# Design review: an antibody Fv against holo-[acyl-carrier-protein] synthase

The starting design is an antibody Fv of 229 residues, set against a mostly helical patch of holo-[acyl-carrier-protein] synthase from Alphaproteobacteria. All structures and outcomes here are computed predictions, not experimental measurements.

Target sequence: MILGIGTDICDIRRIEESIEKHGERFLDKIYTPRERNYCDPKSGPATYYAKRWAAKEAVAKALAGARTKSLSWQDVEVSNDPSGRPSIVLHRGALKRMNSIMPSGFSGNIHLSLTDDYPYAQAFAVFEAVKLHSP

Starting design: VH: QVQLKESGPGLVQPSQTLSLTCTVSGFSSPGGRVNWVRQATGRGLEWMGGVYGDGDAAYNSALKSRLTITRDTSKSQVFLKMHSLQSEDTATYYCARLDSALYSDEERRRAWGQGTTVTVSS VL: DIQMTQSPASLSASLGETVTIECRASEDIYGRLAWYQQKPGKSPQLLIYNAQFLVTGVPSRFSGSGSGTQYSLKINSLQSEDVASYFCQHSVSDIRTFGGGTKLELK

Binder residues are marked VH or VL, and numbering is sequential along each chain instead of following an antibody scheme.

In CDR-H2, VH Y52 and D56 lie against target R25, with VH D56 forming a salt bridge to it. In CDR-H3, VH L102 rests on target I19, E24 and L27, VH A101 meets target D40, and VH D99 presses against target E24 despite their shared charge.

In CDR-L1, VL Y30 covers target P33 and R34, while VL R32 lies against target P33 and the like-charged R36 and makes a salt bridge to target D40. In CDR-L2, VL N50 touches target N37 and hydrogen-bonds to target D40, and VL F53 sits on target P41.

## 1. VH Y52D

This mutant puts aspartate in place of the CDR-H2 tyrosine that lies against target R25. The model suggests that VH Y52D leaves affinity far lower than before, so the starting design remains the working design.

No reliable pose emerges. An acid might seem a natural partner for arginine, but the ring probably gives target R25 a broad surface that a short carboxylate cannot replace.

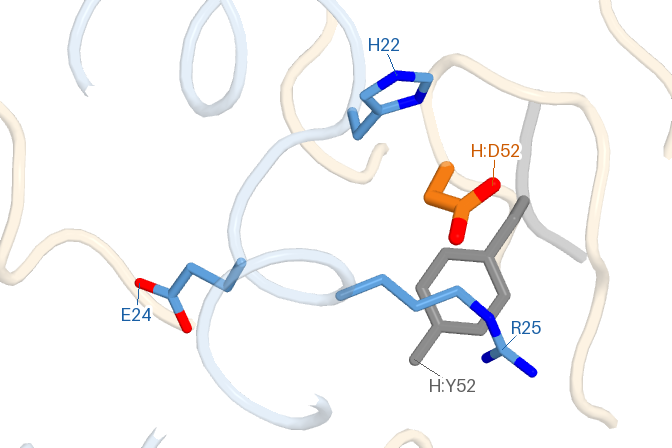
VH Y52D near target H22, E24 and R25, with the old side chain in gray, the new one in orange and target residues in blue. Dashes in these pictures mark polar contacts in a single prediction; a bond that most other predictions lack is treated as absent in the text.

## 2. VL F53Y

The change adds a hydroxyl to the CDR-L2 ring resting on target P41. Relative to the working design, VL F53Y is predicted to strengthen the association, and it is carried forward.

Tyrosine keeps the contact with target P41, a ring-on-proline pairing that is generally favorable. Elsewhere, VH D99 no longer holds its charge close to target E24. That may help, but the hydroxyl gains no evident partner, and the local contacts do not explain the improvement.

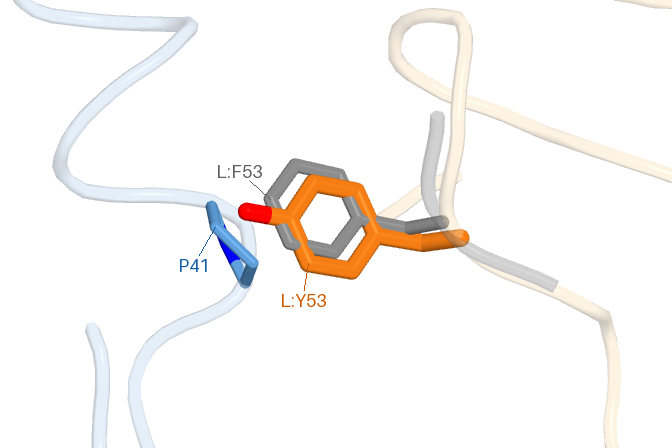
VL F53Y beside target P41.

## 3. VL G31D

Aspartate replaces a CDR-L1 glycine that only grazes target N37. In silico, VL G31D should lower affinity sharply, and the glycine stays.

The aspartate makes no more of target N37 than glycine does. Meanwhile VL R32 loses its salt bridge to target D40, and VH D56 its packing against target R25. The new acid may compete for the neighboring arginine, or the loop may need glycine's flexibility.

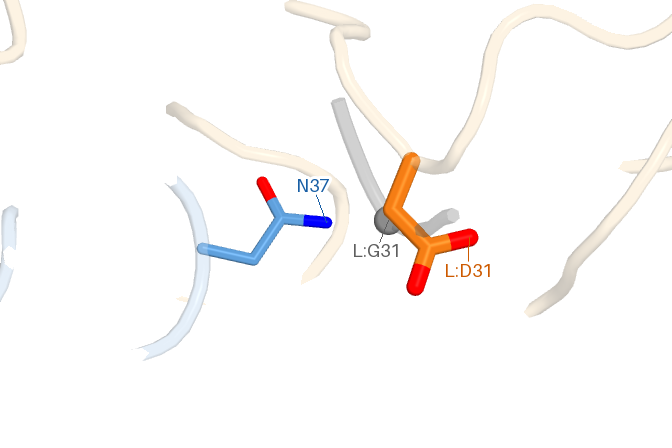
VL G31D beside target N37.

## 4. VH S28A

This change removes the hydroxyl from a CDR-H1 serine in marginal contact with target E20. The mutant's affinity is estimated to be lower than that of the working design, and it is set aside.

Alanine has no stable contact with the target. VH Y52 comes away from target E24, and the charge of VH D99 again sits near that glutamate. The serine may help shape its loop, which would make the effect indirect.

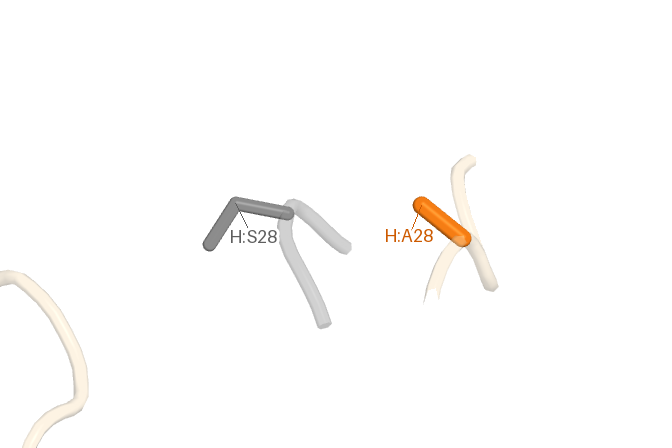
VH S28A, with the old binder overlaid on the new pose and no target residue near enough to draw.

## 5. VH D54N

In the working design, VH D54 of CDR-H2 forms a salt bridge with target R25, and this mutant swaps it for the corresponding amide. The prediction comes down to much worse binding, so the aspartate is retained.

Asparagine still lies against target R25, but the salt bridge is gone, and VH D99 moves against the like-charged target E24. Since aspartate and asparagine are nearly the same size, the lost charge is the likeliest cause.

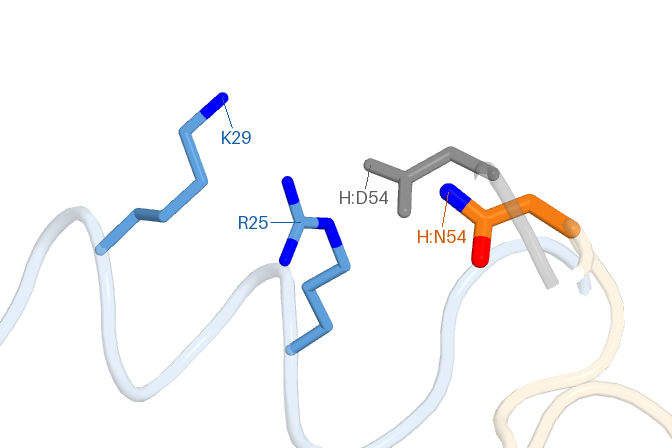
VH D54N with target R25 and K29.

## 6. VH S29M and VH L98R

Methionine replaces VH S29, which rests against target E20 from CDR-H1, and arginine replaces VH L98, which brushes target E24 from CDR-H3. After both changes, the computed affinity is far lower, and neither is kept.

The mutant cannot be placed on the target with confidence. Either longer side chain could crowd its loop, outweighing any attraction between arginine and target E24, but their effects cannot be separated.

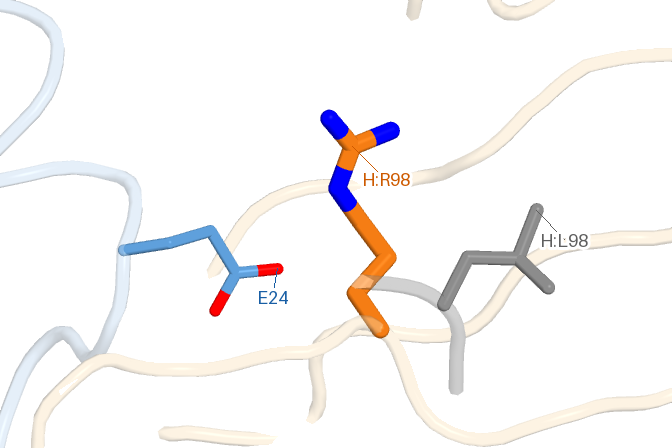
VH L98R near target E24, with the mutant overlaid on the earlier design's pose.

## 7. VL Y30Q

Glutamine replaces the CDR-L1 tyrosine that covers target P33 and R34. The model suggests that VL Y30Q leaves affinity higher than before, and it joins the working design.

Glutamine keeps target P33 and gives up target R34, while VH Y52 loses its contact with target E24. In return, VL Q30 gains a backbone hydrogen bond to target N37, and VL R32 also bonds to that asparagine. A slimmer side chain plausibly lets the loop settle where these polar contacts can form.

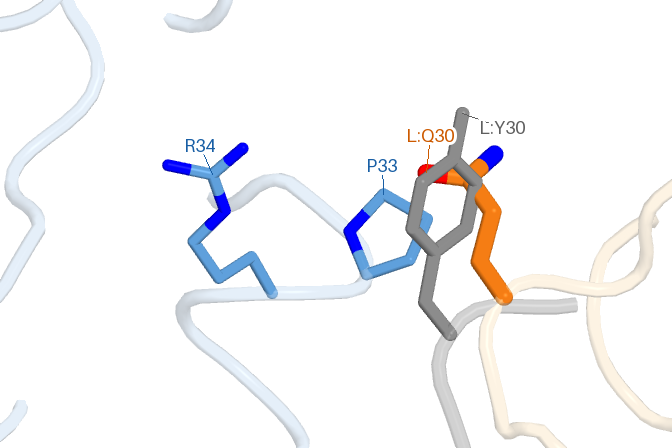
VL Y30Q with target P33 and R34.

## 8. VH Y52D

The aspartate change recurs, now alongside VL F53Y and Y30Q, with the original tyrosine still lying against target R25. Relative to the working design, VH Y52D is predicted to weaken the association greatly, and it is dropped.

Once more there is no dependable pose. The VL changes apparently cannot make up for losing this ring.

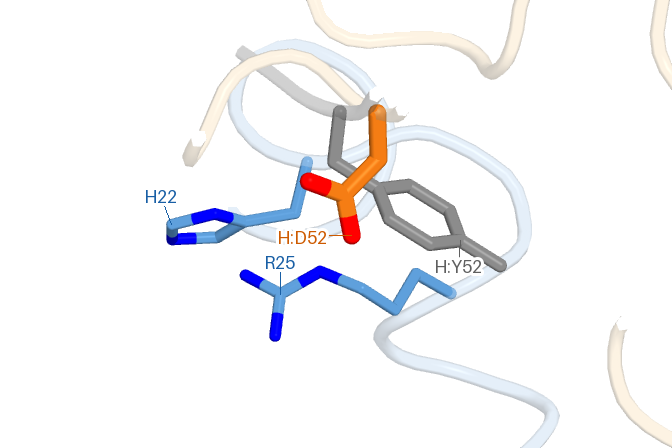
VH Y52D with target H22 and R25.

## 9. VH G31T

Threonine replaces a CDR-H1 glycine that skims target E20, K21, H22 and G23. In silico, VH G31T should lower affinity by a wide margin, so the working design keeps glycine.

The threonine hydrogen-bonds to the backbone of target E20, but VL R32 loses its packing against target P33. A branched side chain so near the end of the target helix may shift the whole Fv, costing more than the new bond returns.

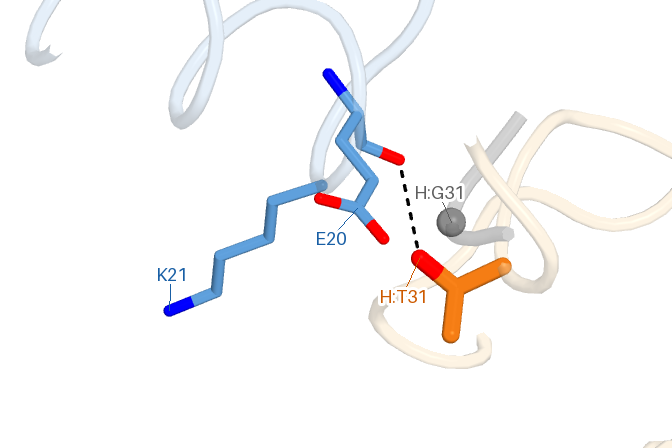
VH G31T near target E20 and K21, with the old binder overlaid on the new pose.

## 10. VH S100P

Proline replaces a CDR-H3 serine that has only glancing contact with target E24. This mutant's affinity is estimated to be higher than that of the working design, and the change is adopted.

Proline itself makes no lasting contact with the target. However, VH S29 gains a hydrogen bond to the backbone of target I19, VH R33 gains a backbone hydrogen bond to target E24, and VH Y52 returns to that glutamate. VH L102 lets go of target I19 and P45. Proline probably constrains CDR-H3 in a shape that seats the neighboring loops better.

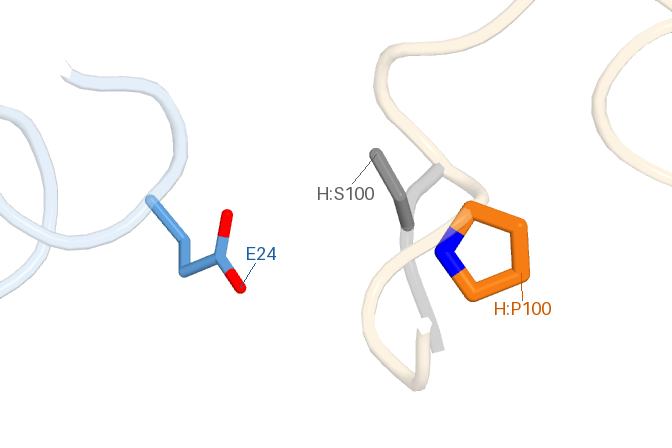
VH S100P near target E24.

## 11. VH Y52E and VL N50K

Glutamate replaces VH Y52, now against target E24 and R25. Lysine replaces VL N50, which touches target N37 and hydrogen-bonds to target D40. The upshot is far worse predicted binding, and both changes are discarded.

No trustworthy pose is found, although each new charge has an opposite one nearby on the target. The VH Y52D mutants suggest that losing the ring could be enough, so the lysine's own effect remains unknown.

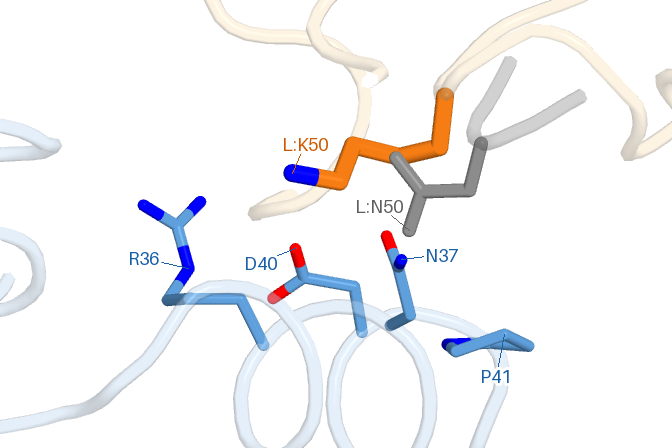
VL N50K with target R36, N37, D40 and P41.

## 12. VH D99N

Asparagine neutralizes a CDR-H3 aspartate in mixed surroundings: it lies against target E24, sits near the acidic target D28 and D40, and forms a salt bridge with target R36. After VH D99N, the expected affinity is far lower, and aspartate stays.

The model yields no convincing pose. The bridge to target R36 seems to be worth more than any relief from the nearby acids.

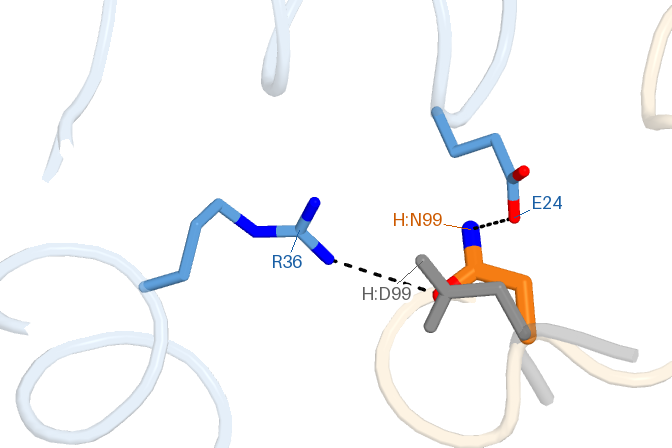
VH D99N with target E24 and R36.

## 13. VH R108A and VL N50S

Alanine replaces VH R108, a CDR-H3 residue with no consistent target contact. Serine replaces VL N50, which meets target N37 and hydrogen-bonds to target D40. The model suggests that the pair leaves affinity higher than before, and both enter the working design.

Serine stays against target N37 and now hydrogen-bonds to it instead of target D40. The smaller polar group may fit this helix face better, or removing the arginine may help CDR-H3 indirectly. Neither change is tested alone, so neither can take the credit.

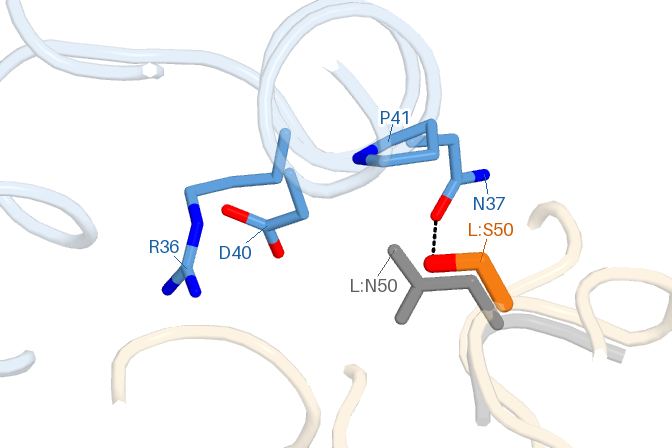
VL N50S with target R36, N37, D40 and P41.

## 14. VL Q30V and VL R32S

Both changes fall in CDR-L1. VL Q30 touches target P33 and has a backbone hydrogen bond to target N37. VL R32 lies along target P33 and R36, hydrogen-bonds to target N37 and forms a salt bridge with target D40. Relative to the working design, the pair greatly weakens the modelled association and is not kept.

Valine preserves the glutamine's contacts and adds target R34, whereas serine retains only the bond to target N37. Elsewhere, VL Y49 leaves target D40, VH G31 loses its backbone bond to target E20, and VH L102 trades target G23 for L27. New hydrogen bonds join VH S29 to the backbone of target G23 and VH Y52 to target D28. Losing the arginine's reach and charge is the more likely cause, though it is not isolated.

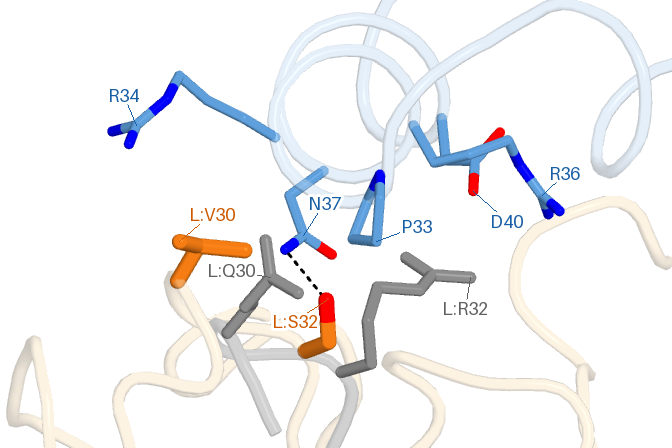
VL R32S and Q30V with target P33, R34, R36, N37 and D40.

## 15. VL V92M

Methionine replaces a CDR-L3 valine that just reaches target P33. In silico, VL V92M should leave affinity about the same, and the working design keeps valine.

The longer side chain does settle against target P33. That modest nonpolar contact may only repay the cost of ordering a flexible methionine.

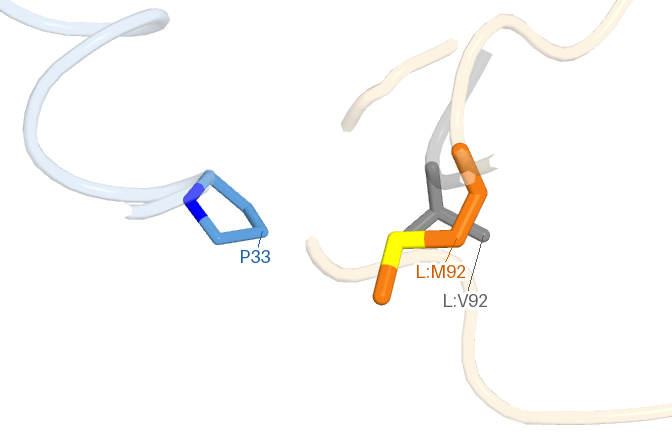
VL V92M beside target P33.

## 16. VH S29N and VH D54V

Asparagine replaces VH S29, which hydrogen-bonds to the backbone of target I19, and valine replaces VH D54, a salt-bridge partner of target R25. The mutant's affinity is estimated to be far below that of the working design, and neither change is taken.

There is no credible pose to inspect. VH D54N already suggests that losing this charge is costly. A larger residue at VH 29 may add to the harm, but that position is never changed alone.

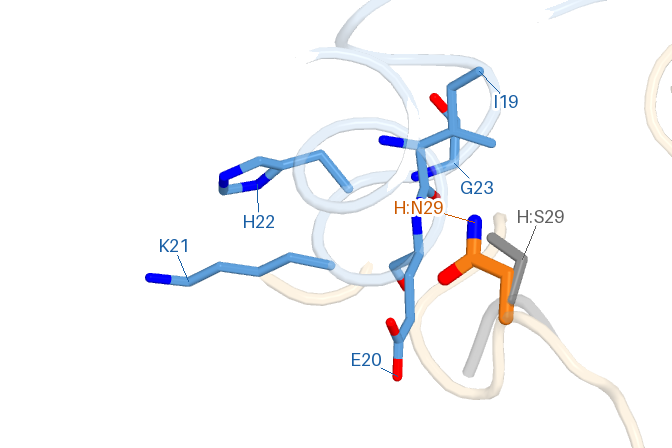
VH S29N near target I19, E20, K21, H22 and G23, with the mutant overlaid on the earlier design's pose.

## The final design and what the target wants

The best design overall is mutant 13, which carries VH S100P and R108A with VL Y30Q, N50S and F53Y. It is predicted to bind far better than the start, and its interface is modelled with confidence.

Final design: VH: QVQLKESGPGLVQPSQTLSLTCTVSGFSSPGGRVNWVRQATGRGLEWMGGVYGDGDAAYNSALKSRLTITRDTSKSQVFLKMHSLQSEDTATYYCARLDPALYSDEEARRAWGQGTTVTVSS VL: DIQMTQSPASLSASLGETVTIECRASEDIQGRLAWYQQKPGKSPQLLIYSAQYLVTGVPSRFSGSGSGTQYSLKINSLQSEDVASYFCQHSVSDIRTFGGGTKLELK

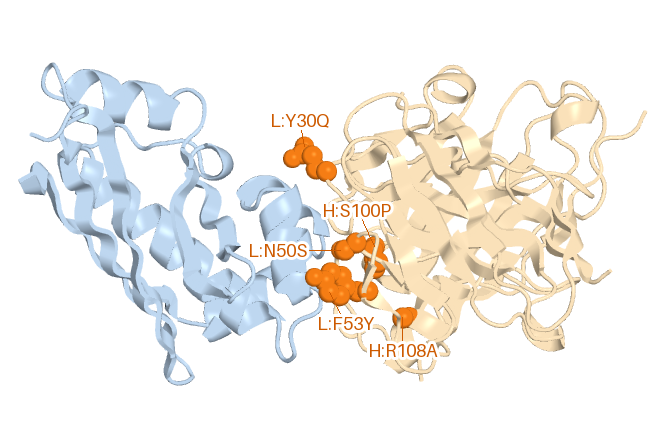
The whole final complex, with the target in pale blue, the binder in pale orange and side chains that differ from the start as orange spheres.

Around target E24 and R25, the predictions favor an aromatic ring at VH 52 and an acid at VH 54, with the untested VH D56 also pairing with that arginine. They favor aspartate at VH 99, apparently for target R36, even though it remains close to target E24. Near target I19 and E20, they favor the small CDR-H1 residues VH S28 and G31, and less certainly VH S29. Proline suits VH 100, probably through loop shape.

Along target P33 to P41, the predictions favor glutamine over tyrosine at VL 30, glycine at VL 31 and tyrosine at VL 53. Arginine at VL 32, reaching target D40, and serine at VL 50, bonding to target N37, also belong to the favored design, though their evidence comes from paired changes.

The predictions argue against trading the VH 52 ring for an acid, neutralizing the salt-bridging aspartates, or enlarging either glycine at position 31. They give no support to adding a charge simply because its opposite lies nearby, and a new local contact is best weighed against what the rest of the interface loses.